Biochemist: How does an antibody grip a site where cysteines and small hydrophobic side chains lie among charges of both signs? Our target is the periplasmic mercury ion-binding protein of Pseudomonadota.

Target: MRLTILLALALPPLLSFAGTPRTVMLDVRSMDCAVCPITIRKALERVPGVNEAKVDFDRKTATVTYDPERATPDALIQATTQVGYPSTLHP

Starting Fv: VH: EVQLVQSGAEVKKPGESLKISCKGSGYTSTDFFIGWVRQMPGKGLEWMGVIDLDDSETRYSPSFQGQVTISADKSISTAYLQWSSLKASDTAMYYCARFTLIRIEDGAIPLLEVWGKGTTVTVSS VL: QSVLTQPPSASGTPGQRVTISCSGSSSIFGRGNVYWYQQLPGTAPKLFIYRKNNRPSGVPDRFSGSKSGTSASLAISGLRSEDEADYYCAAVDGSDQAAVFGTGTKVTVL

Backbone model:
Amino acid sequence: MRLTILLALALPPLLSFAGTPRTVMLDVRSMDCAVCPITIRKALERVPGVNEAKVDFDRKTATVTYDPERATPDALIQATTQVGYPSTLHP
Amino acid sequence: EVQLVQSGAEVKKPGESLKISCKGSGYTSTDFFIGWVRQMPGKGLEWMGVIDLDDSETRYSPSFQGQVTISADKSISTAYLQWSSLKASDTAMYYCARFTLIRIEDGAIPLLEVWGKGTTVTVSS
Amino acid sequence: QSVLTQPPSASGTPGQRVTISCSGSSSIFGRGNVYWYQQLPGTAPKLFIYRKNNRPSGVPDRFSGSKSGTSASLAISGLRSEDEADYYCAAVDGSDQAAVFGTGTKVTVL
């Protein structure tokens, strides 16, 4: 009985979230300045659960890979909006 | 009132090092970008690069990558432009400029609105 | 490297309308907005137009901008002697996310 309890507590953080990351694209149409991509990327990277954010100035998009158990598309949209860059989920 | 105060004019010889400064007035903003612009005598404006004073992340124009160093000291709201070995072709006016957020109906946009008065750098034998 | 091309000079008499063109590649104008700066002799540049036709506070409404295709334009109506300056367009080159200034236009008031 004693050894079984210790093993159950050792792995939950590592295994609970090795699932498939999701990728979404946001439209960020107000992106028209040299520092805009930096601000947008950093805002997205600060969201807990975001693995990677790639900003494409030419397309006016941000592509975000994230853990869906820790982040949502609405949280990503709010992150860019709060720093001055309203975004929408790309169809 | 926001101002950028640039260090004084410099007269140097080829091969010497130089570090010029751009100090922001008393605001403590975490989203504080300083850009550097070169203007050679009788020529137009050239974008050199930008630094985020919050974490010193820099982006260089391709023409200036490896030619200058842009750095910052967040604690004194100051950005720097630095050469390890000056050339006669570095003779120019150097402006710093700050992005300002302008509120609009659907958010905010950063504009390059606040400029320093410039630092003249002369490099001659 | 991308270049924003402007005529080297433009001139007019007081009260006339002067326009300044700015042309570049479709990779710049198809994807970004255009900014305009005035530089009076011996001074730092000043932002006059952003996002093709918006003016910061304090810029007279006789300054206007437009953008179409691979071209943008600054118009100065009711030309005044204080408008004698260099004017630069600017945009972002999307390929390397760097700002680009135009070649500059000297406006002379005759």
């Amino acid at each position: 009985m004693r050894l079984t309890i210790l093993l159950a507590l050792a792995l939950p953080p590592l295994l609970s979230f090795a699932g498939t990351p999701r990728t979404v694209m946001l439209d960020v149409r107000s992106m028209d300045c040299a520092v805009c991509p930096i601000t947008i990327r950093k805002a997205l990277e600060r969201v807990p659960g975001v693995n990677e954010a790639k900003v494409d100035f030419d397309r006016k998009t941000a592509t975000v890979t994230y853990d869906p158990e820790r982040a949502t598309p609405d949280a990503l949209i709010q992150a860019t909006t709060q720093v001055g860059y309203p975004s929408t989920l790309h169809p | 009132e926001v101002q950028l105060v640039q260090s004084g004019a410099e007269v140097k010889k080829p091969g010497e090092s130089l570090k010029i400064s751009c100090k922001g007035s008393g605001y403590t903003s975490t989203d504080f970008f300083i850009g550097w612009v070169r203007q050679m005598p009788g020529k137009g404006l050239e974008w050199m690069g930008v630094i985020d004073l919050d974490d010193s992340e820099t982006r260089y124009s391709p023409s200036f990558q490896g030619q200058v160093t842009i750095s910052a000291d967040k604690s004194i709201s100051t950005a720097y432009l630095q050469w390890s070995s000056l050339k006669a072709s570095d003779t120019a006016m150097y402006y710093c400029a700050r992005f300002t957020l302008i509120r609009i109906e659907d958010g905010a946009i950063p504009l390059l609105e606040v400029w320093g008065k410039g630092t003249t750098v002369t490099v001659s034998s | 490297q991308s270049v924003l091309t402007q005529p080297p000079s433009a001139s007019g008499t007081p009260g006339q309308r002067v326009t300044i063109s700015c042309s570049g590649s479709s990779s710049i104008f198809g994807r970004g907005n255009v900014y305009w700066y005035q530089q009076l002799p011996g001074t730092a540049p000043k932002l006059f137009i952003y996002r093709k036709n918006n003016r910061p506070s304090g810029v007279p409404d006789r300054f206007s901008g437009s953008k179409s295709g691979t071209s943008a334009s600054l118009a100065i109506s009711g030309l005044r002697s204080e408008d004698e300056a260099d004017y630069y367009c600017a945009a972002v080159d999307g390929s390397d996310q760097a700002a680009v200034f135009g070649t500059g236009t000297k406006v002379t008031v005759l």

Structural biologist: It has to bury the greasy parts without stranding the charges. All the structures and binding outcomes here are computed predictions, not measurements. H: and L: mark the antibody's heavy and light chains, each numbered sequentially; target residues have no prefix.

Biochemist: With the start as our baseline, what happens to affinity with H:D55A, H:R59Y and L:R31N?

Structural biologist: Predicted affinity falls. H:Ala55 loses the salt bridge to Lys42, as does the unedited H:Glu57. L:Asn31 trades a salt bridge to Asp58 for a hydrogen bond. H:Tyr59 replaces a like-charge encounter with Arg41 by a hydrogen bond, but the lost ion pairs probably outweigh that.

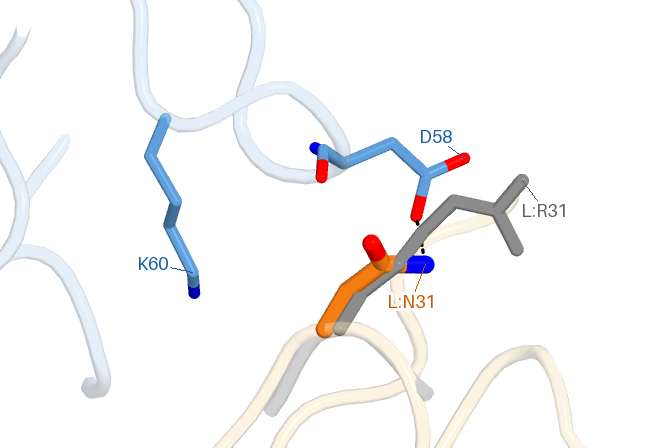
L:R31N near Asp58 and Lys60, with the old side chain gray, the new one orange and target residues blue. In every panel, a dashed line is a polar contact in that particular model; the text goes by what most predictions agree on, which may be fewer bonds.

Biochemist: What do H:V50T, H:R59K and L:S95F do to affinity?

Structural biologist: They lower it sharply in the prediction. In the baseline, H:Val50 rests on Val35, H:Arg59 lies against Ile38, and L:Ser95 grazes Asp58. The candidate cannot be placed reliably, so the cause is unclear.

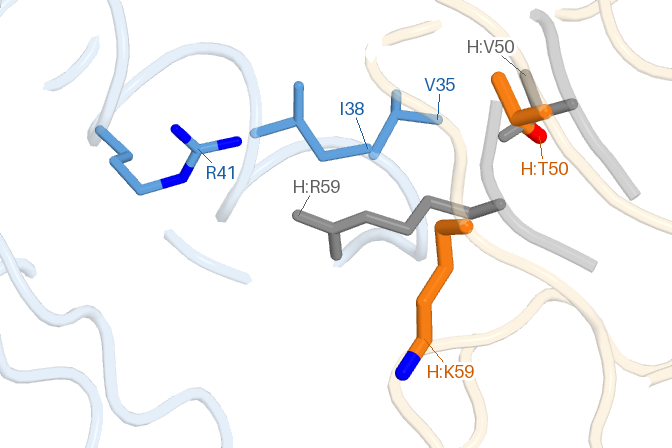
H:R59K and H:V50T with Val35, Ile38 and Arg41.

Biochemist: How does binding shift, if at all, with H:E57P?

Structural biologist: Predicted binding shifts far downward, with no dependable pose. H:Glu57, in CDR-H2, pairs with Arg41 and Lys42. Proline removes that charge and restricts the backbone, and either could matter.

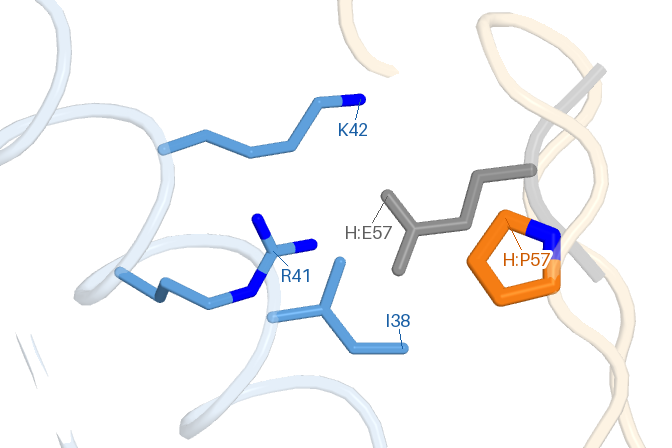
H:E57P with Ile38, Arg41 and Lys42.

Biochemist: Does L:G32D make a weaker or a stronger binder?

Structural biologist: A much weaker one, as modelled. L:Gly32 only brushes Lys60. Aspartate might seem a natural partner, but no convincing complex emerges; perhaps this spot in CDR-L1 has little room for a side chain.

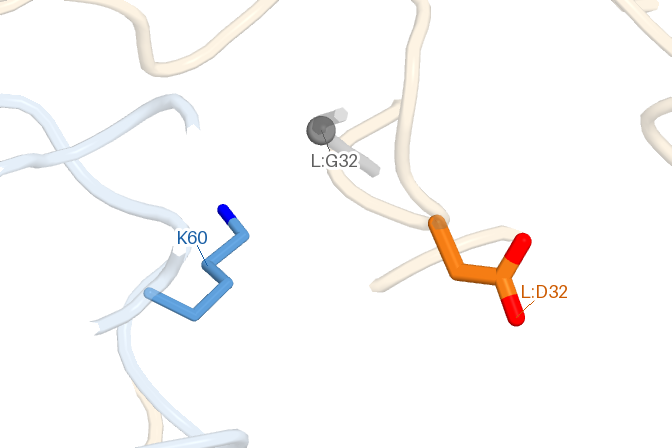
L:G32D laid onto the baseline pose, near Lys60.

Biochemist: What happens when H:G107T, H:P110Y and L:Q97V are introduced?

Structural biologist: Predicted affinity rises greatly, and this candidate becomes the baseline. In CDR-H3, H:Thr107 settles against Ser30 and Pro86, where glycine merely skimmed Gly84. H:Tyr110 keeps proline's contacts with Cys33 and Val35, gives up Tyr85, and hydrogen-bonds to Thr39. L:Val97 retains Pro37 but leaves Phe57. Meanwhile, H:Ala108 meets Gly84 and Tyr85, and H:Arg103 bonds to the Gln82 backbone. Broader CDR-H3 coverage plausibly outweighs some lost light-chain contact with Asp32, though no single edit can take the credit.

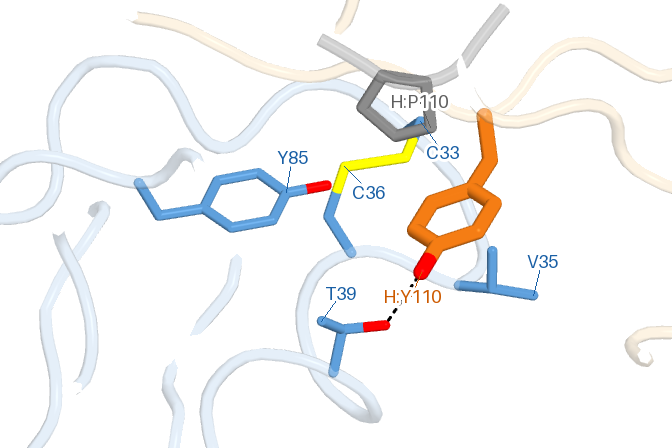
H:P110Y with Cys33, Val35, Cys36, Thr39 and Tyr85.

Biochemist: What do H:E57L, H:R103D and L:G94Y do to affinity?

Structural biologist: They lower computed affinity steeply and leave the pose uncertain. Leucine cannot keep H:Glu57's salt bridges to Arg41 and Lys42, aspartate cannot donate arginine's hydrogen bond to Gln82, and tyrosine may crowd Phe57 and Asp58, which glycine hardly touched. Any of these could contribute.

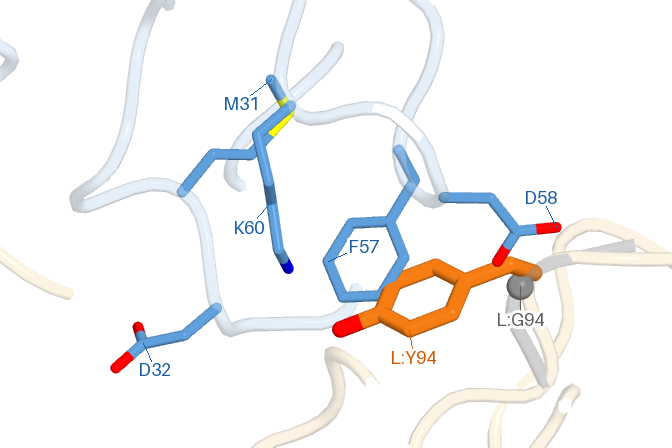
L:G94Y laid onto the baseline pose, near Phe57, Asp58 and Lys60.

Biochemist: How does binding shift with H:I109D, H:Y110I and L:R31F?

Structural biologist: Far downward in the prediction, and the antibody repositions. H:Asp109 finds no stable partner where isoleucine skimmed Asp32, Cys33 and Tyr85, perhaps because Asp32 repels it. H:Ile110 loses Cys33 and Thr39, and L:Phe31 loses arginine's hold on Asp58 and Lys60.

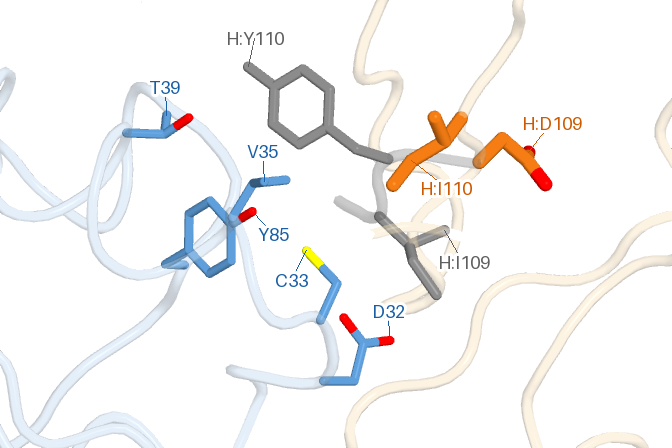
H:Y110I and H:I109D with Asp32, Cys33, Val35, Thr39 and Tyr85.

Biochemist: Is the binder weaker or stronger with H:R103Y?

Structural biologist: Predicted to be about equivalent, so the baseline stays. Tyrosine drops the bond to the Gln82 backbone and only brushes Val83 and Gly84, suggesting that bond contributes little.

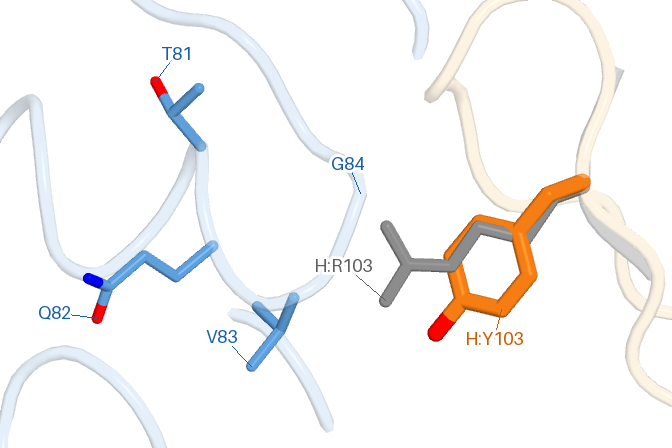
H:R103Y with Thr81, Gln82, Val83 and Gly84.

Biochemist: What happens to affinity with L:V97I?

Structural biologist: Computed affinity holds steady, and valine stays. Both side chains rest on Pro37, so the extra carbon apparently adds little.

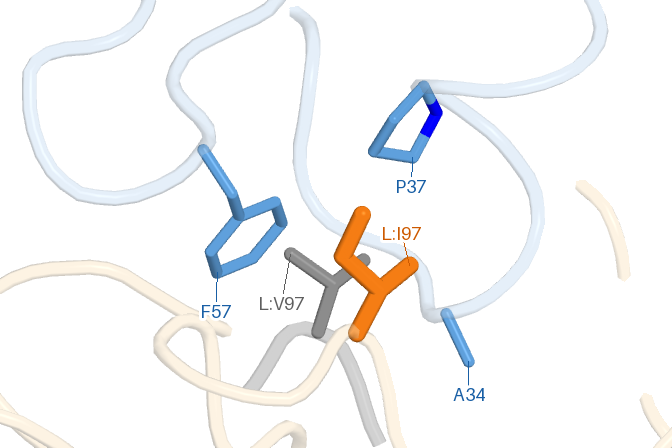
L:V97I with Ala34, Pro37 and Phe57.

Biochemist: What do H:F99Y, H:L101K and L:G94S do?

Structural biologist: They raise predicted affinity, giving a new baseline. H:Tyr99 sits on Val35 as phenylalanine did. H:Lys101 reaches the Val83 backbone, where leucine had no lasting contact. L:Ser94 fits against Phe57 and Asp58 and hydrogen-bonds to the latter. H:Arg59 also moves away from Arg41 and bonds to the Ala34 backbone. Together, these hydrogen bonds may explain the gain.

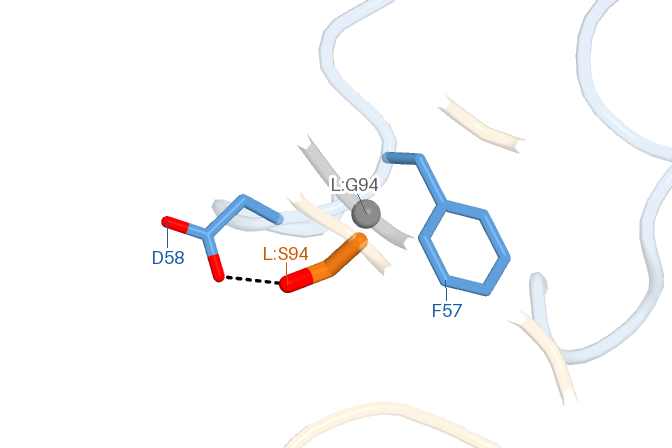
L:G94S with Phe57 and Asp58.

Biochemist: Does binding shift with H:D106E, H:Y110V and L:R31E?

Structural biologist: Not appreciably in the prediction, so the baseline stands. H:Val110 keeps only Cys33, and L:Glu31 lets go of Asp58 and Lys60. H:Glu106 lies against Thr81 and Pro86, where aspartate made only glancing contact. That may compensate, but the contacts don't really explain why such losses are tolerated.

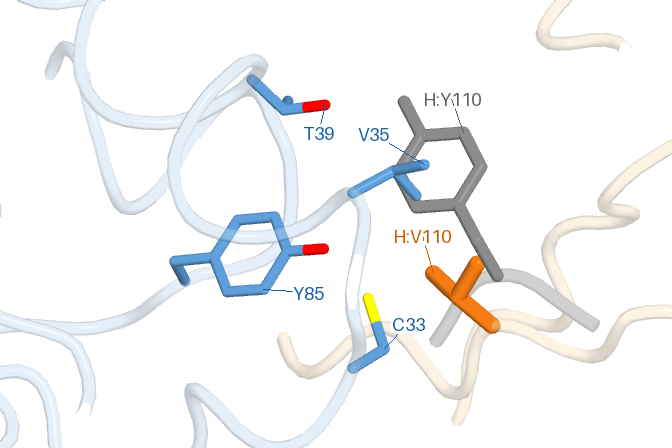
H:Y110V with Cys33, Val35, Thr39 and Tyr85.

Biochemist: Do H:F33L, H:Y99F and L:G32I weaken or strengthen it?

Structural biologist: It is predicted to be much weaker. H:Leu33 keeps Val35 but loses Ile38, while H:Phe99 still meets Val35. L:Ile32 just grazes Phe57, and its neighbour L:Arg31 loses the backbone bond to Lys60. Reduced hydrophobic cover and a disturbed CDR-L1 are both plausible causes.

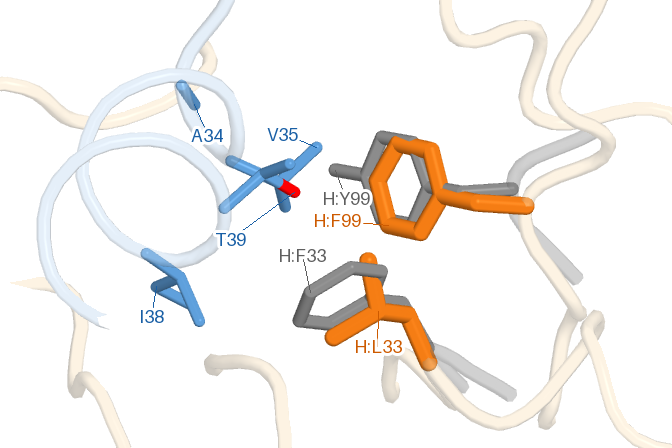
H:F33L and H:Y99F with Ala34, Val35, Ile38 and Thr39.

Biochemist: What happens when H:I109T is introduced?

Structural biologist: Predicted affinity rises, and this becomes the baseline. Isoleucine leaned on Cys33; threonine instead hydrogen-bonds to Asp32. L:Asn33 also gains a backbone bond with Asp32, and L:Arg31 meets Phe57. A small neutral donor seems to suit this carboxylate better than a hydrocarbon or another acid.

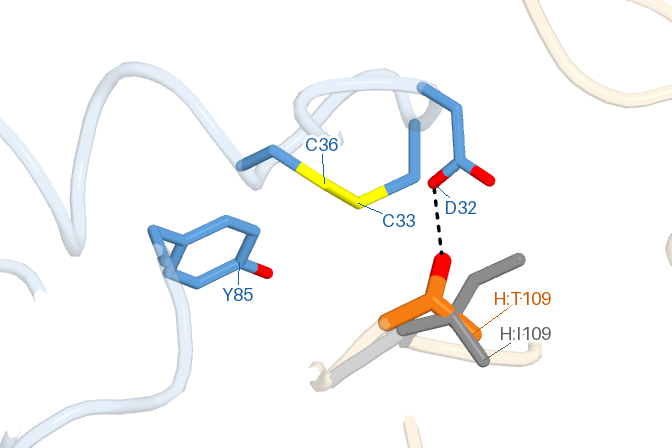
H:I109T with Asp32, Cys33, Cys36 and Tyr85.

Biochemist: What do H:F33W, H:D52T and H:D55R do to affinity?

Structural biologist: They lower modelled affinity greatly, leaving no trustworthy pose. Both aspartates paired with Lys42, which arginine may now repel. Tryptophan may also be too large for phenylalanine's place on Val35 and Ile38.

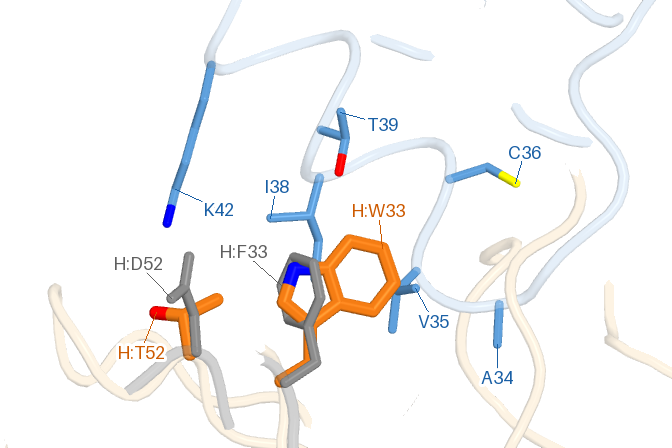
H:F33W and H:D52T laid onto the baseline pose, near Val35, Ile38 and Lys42.

Biochemist: How does binding shift with H:R59W, H:K101T and H:D106L?

Structural biologist: Predicted binding drops a long way, and the pose moves. H:Trp59 lies on Ile38 without arginine's bond to Ala34, H:Thr101 loses the bond to Val83, and H:Leu106 loses its light touch on Gly84 and Pro86. H:Val50 also leaves Val35. The new packing apparently cannot replace what is lost.

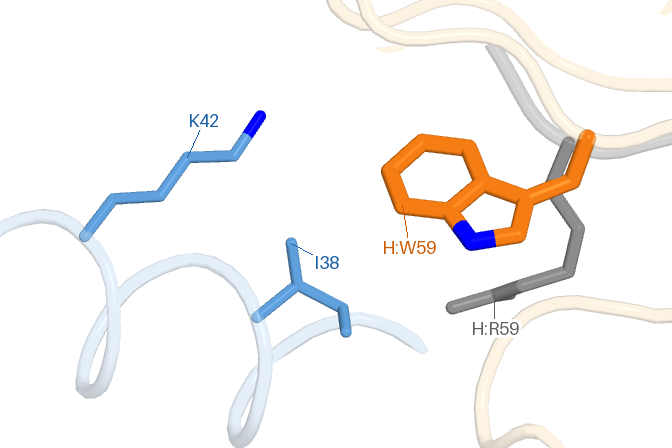
H:R59W near Ile38 and Lys42, with the baseline binder laid onto the new pose.

Biochemist: Which design comes out best overall?

Structural biologist: The one carrying H:F99Y, H:L101K, H:G107T, H:I109T, H:P110Y, L:G94S and L:Q97V. It is predicted to bind far better than the start, with a confidently modelled interface.

Its sequence: VH: EVQLVQSGAEVKKPGESLKISCKGSGYTSTDFFIGWVRQMPGKGLEWMGVIDLDDSETRYSPSFQGQVTISADKSISTAYLQWSSLKASDTAMYYCARYTKIRIEDTATYLLEVWGKGTTVTVSS VL: QSVLTQPPSASGTPGQRVTISCSGSSSIFGRGNVYWYQQLPGTAPKLFIYRKNNRPSGVPDRFSGSKSGTSASLAISGLRSEDEADYYCAAVDSSDVAAVFGTGTKVTVL

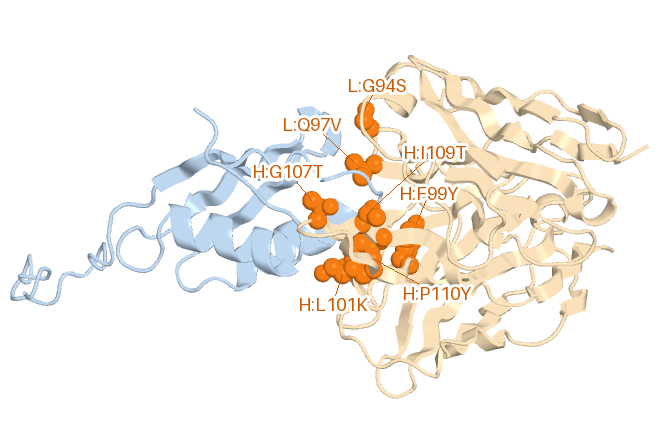
The final complex, with the target pale blue, the binder pale orange and side chains that differ from the start as orange spheres.

Biochemist: So what does this target want from a binder?

Structural biologist: The predictions favor a hydrophobic centre with matched polar edges. H:Phe33, H:Val50, H:Tyr99 and H:Tyr110 surround Val35, while L:Val92 and L:Val97 cover Ala34 and Phe57. Acids at H:52, H:55 and H:57 face Lys42, the last also reaching Arg41. Small hydroxyl side chains at H:109 and L:94 serve Asp32 and Asp58, and H:Lys101 and H:Thr107 extend the grip along Val83 to Pro86. Of the gains, only H:Thr109's is isolated.

There is some latitude at H:103 and L:97, and even H:Tyr110 and L:Arg31 are replaceable in one combination. The predictions argue against stripping the CDR-H2 acids or enlarging L:Gly32 and, more tentatively, against resizing H:Phe33 or putting an acid at H:109, beside Asp32.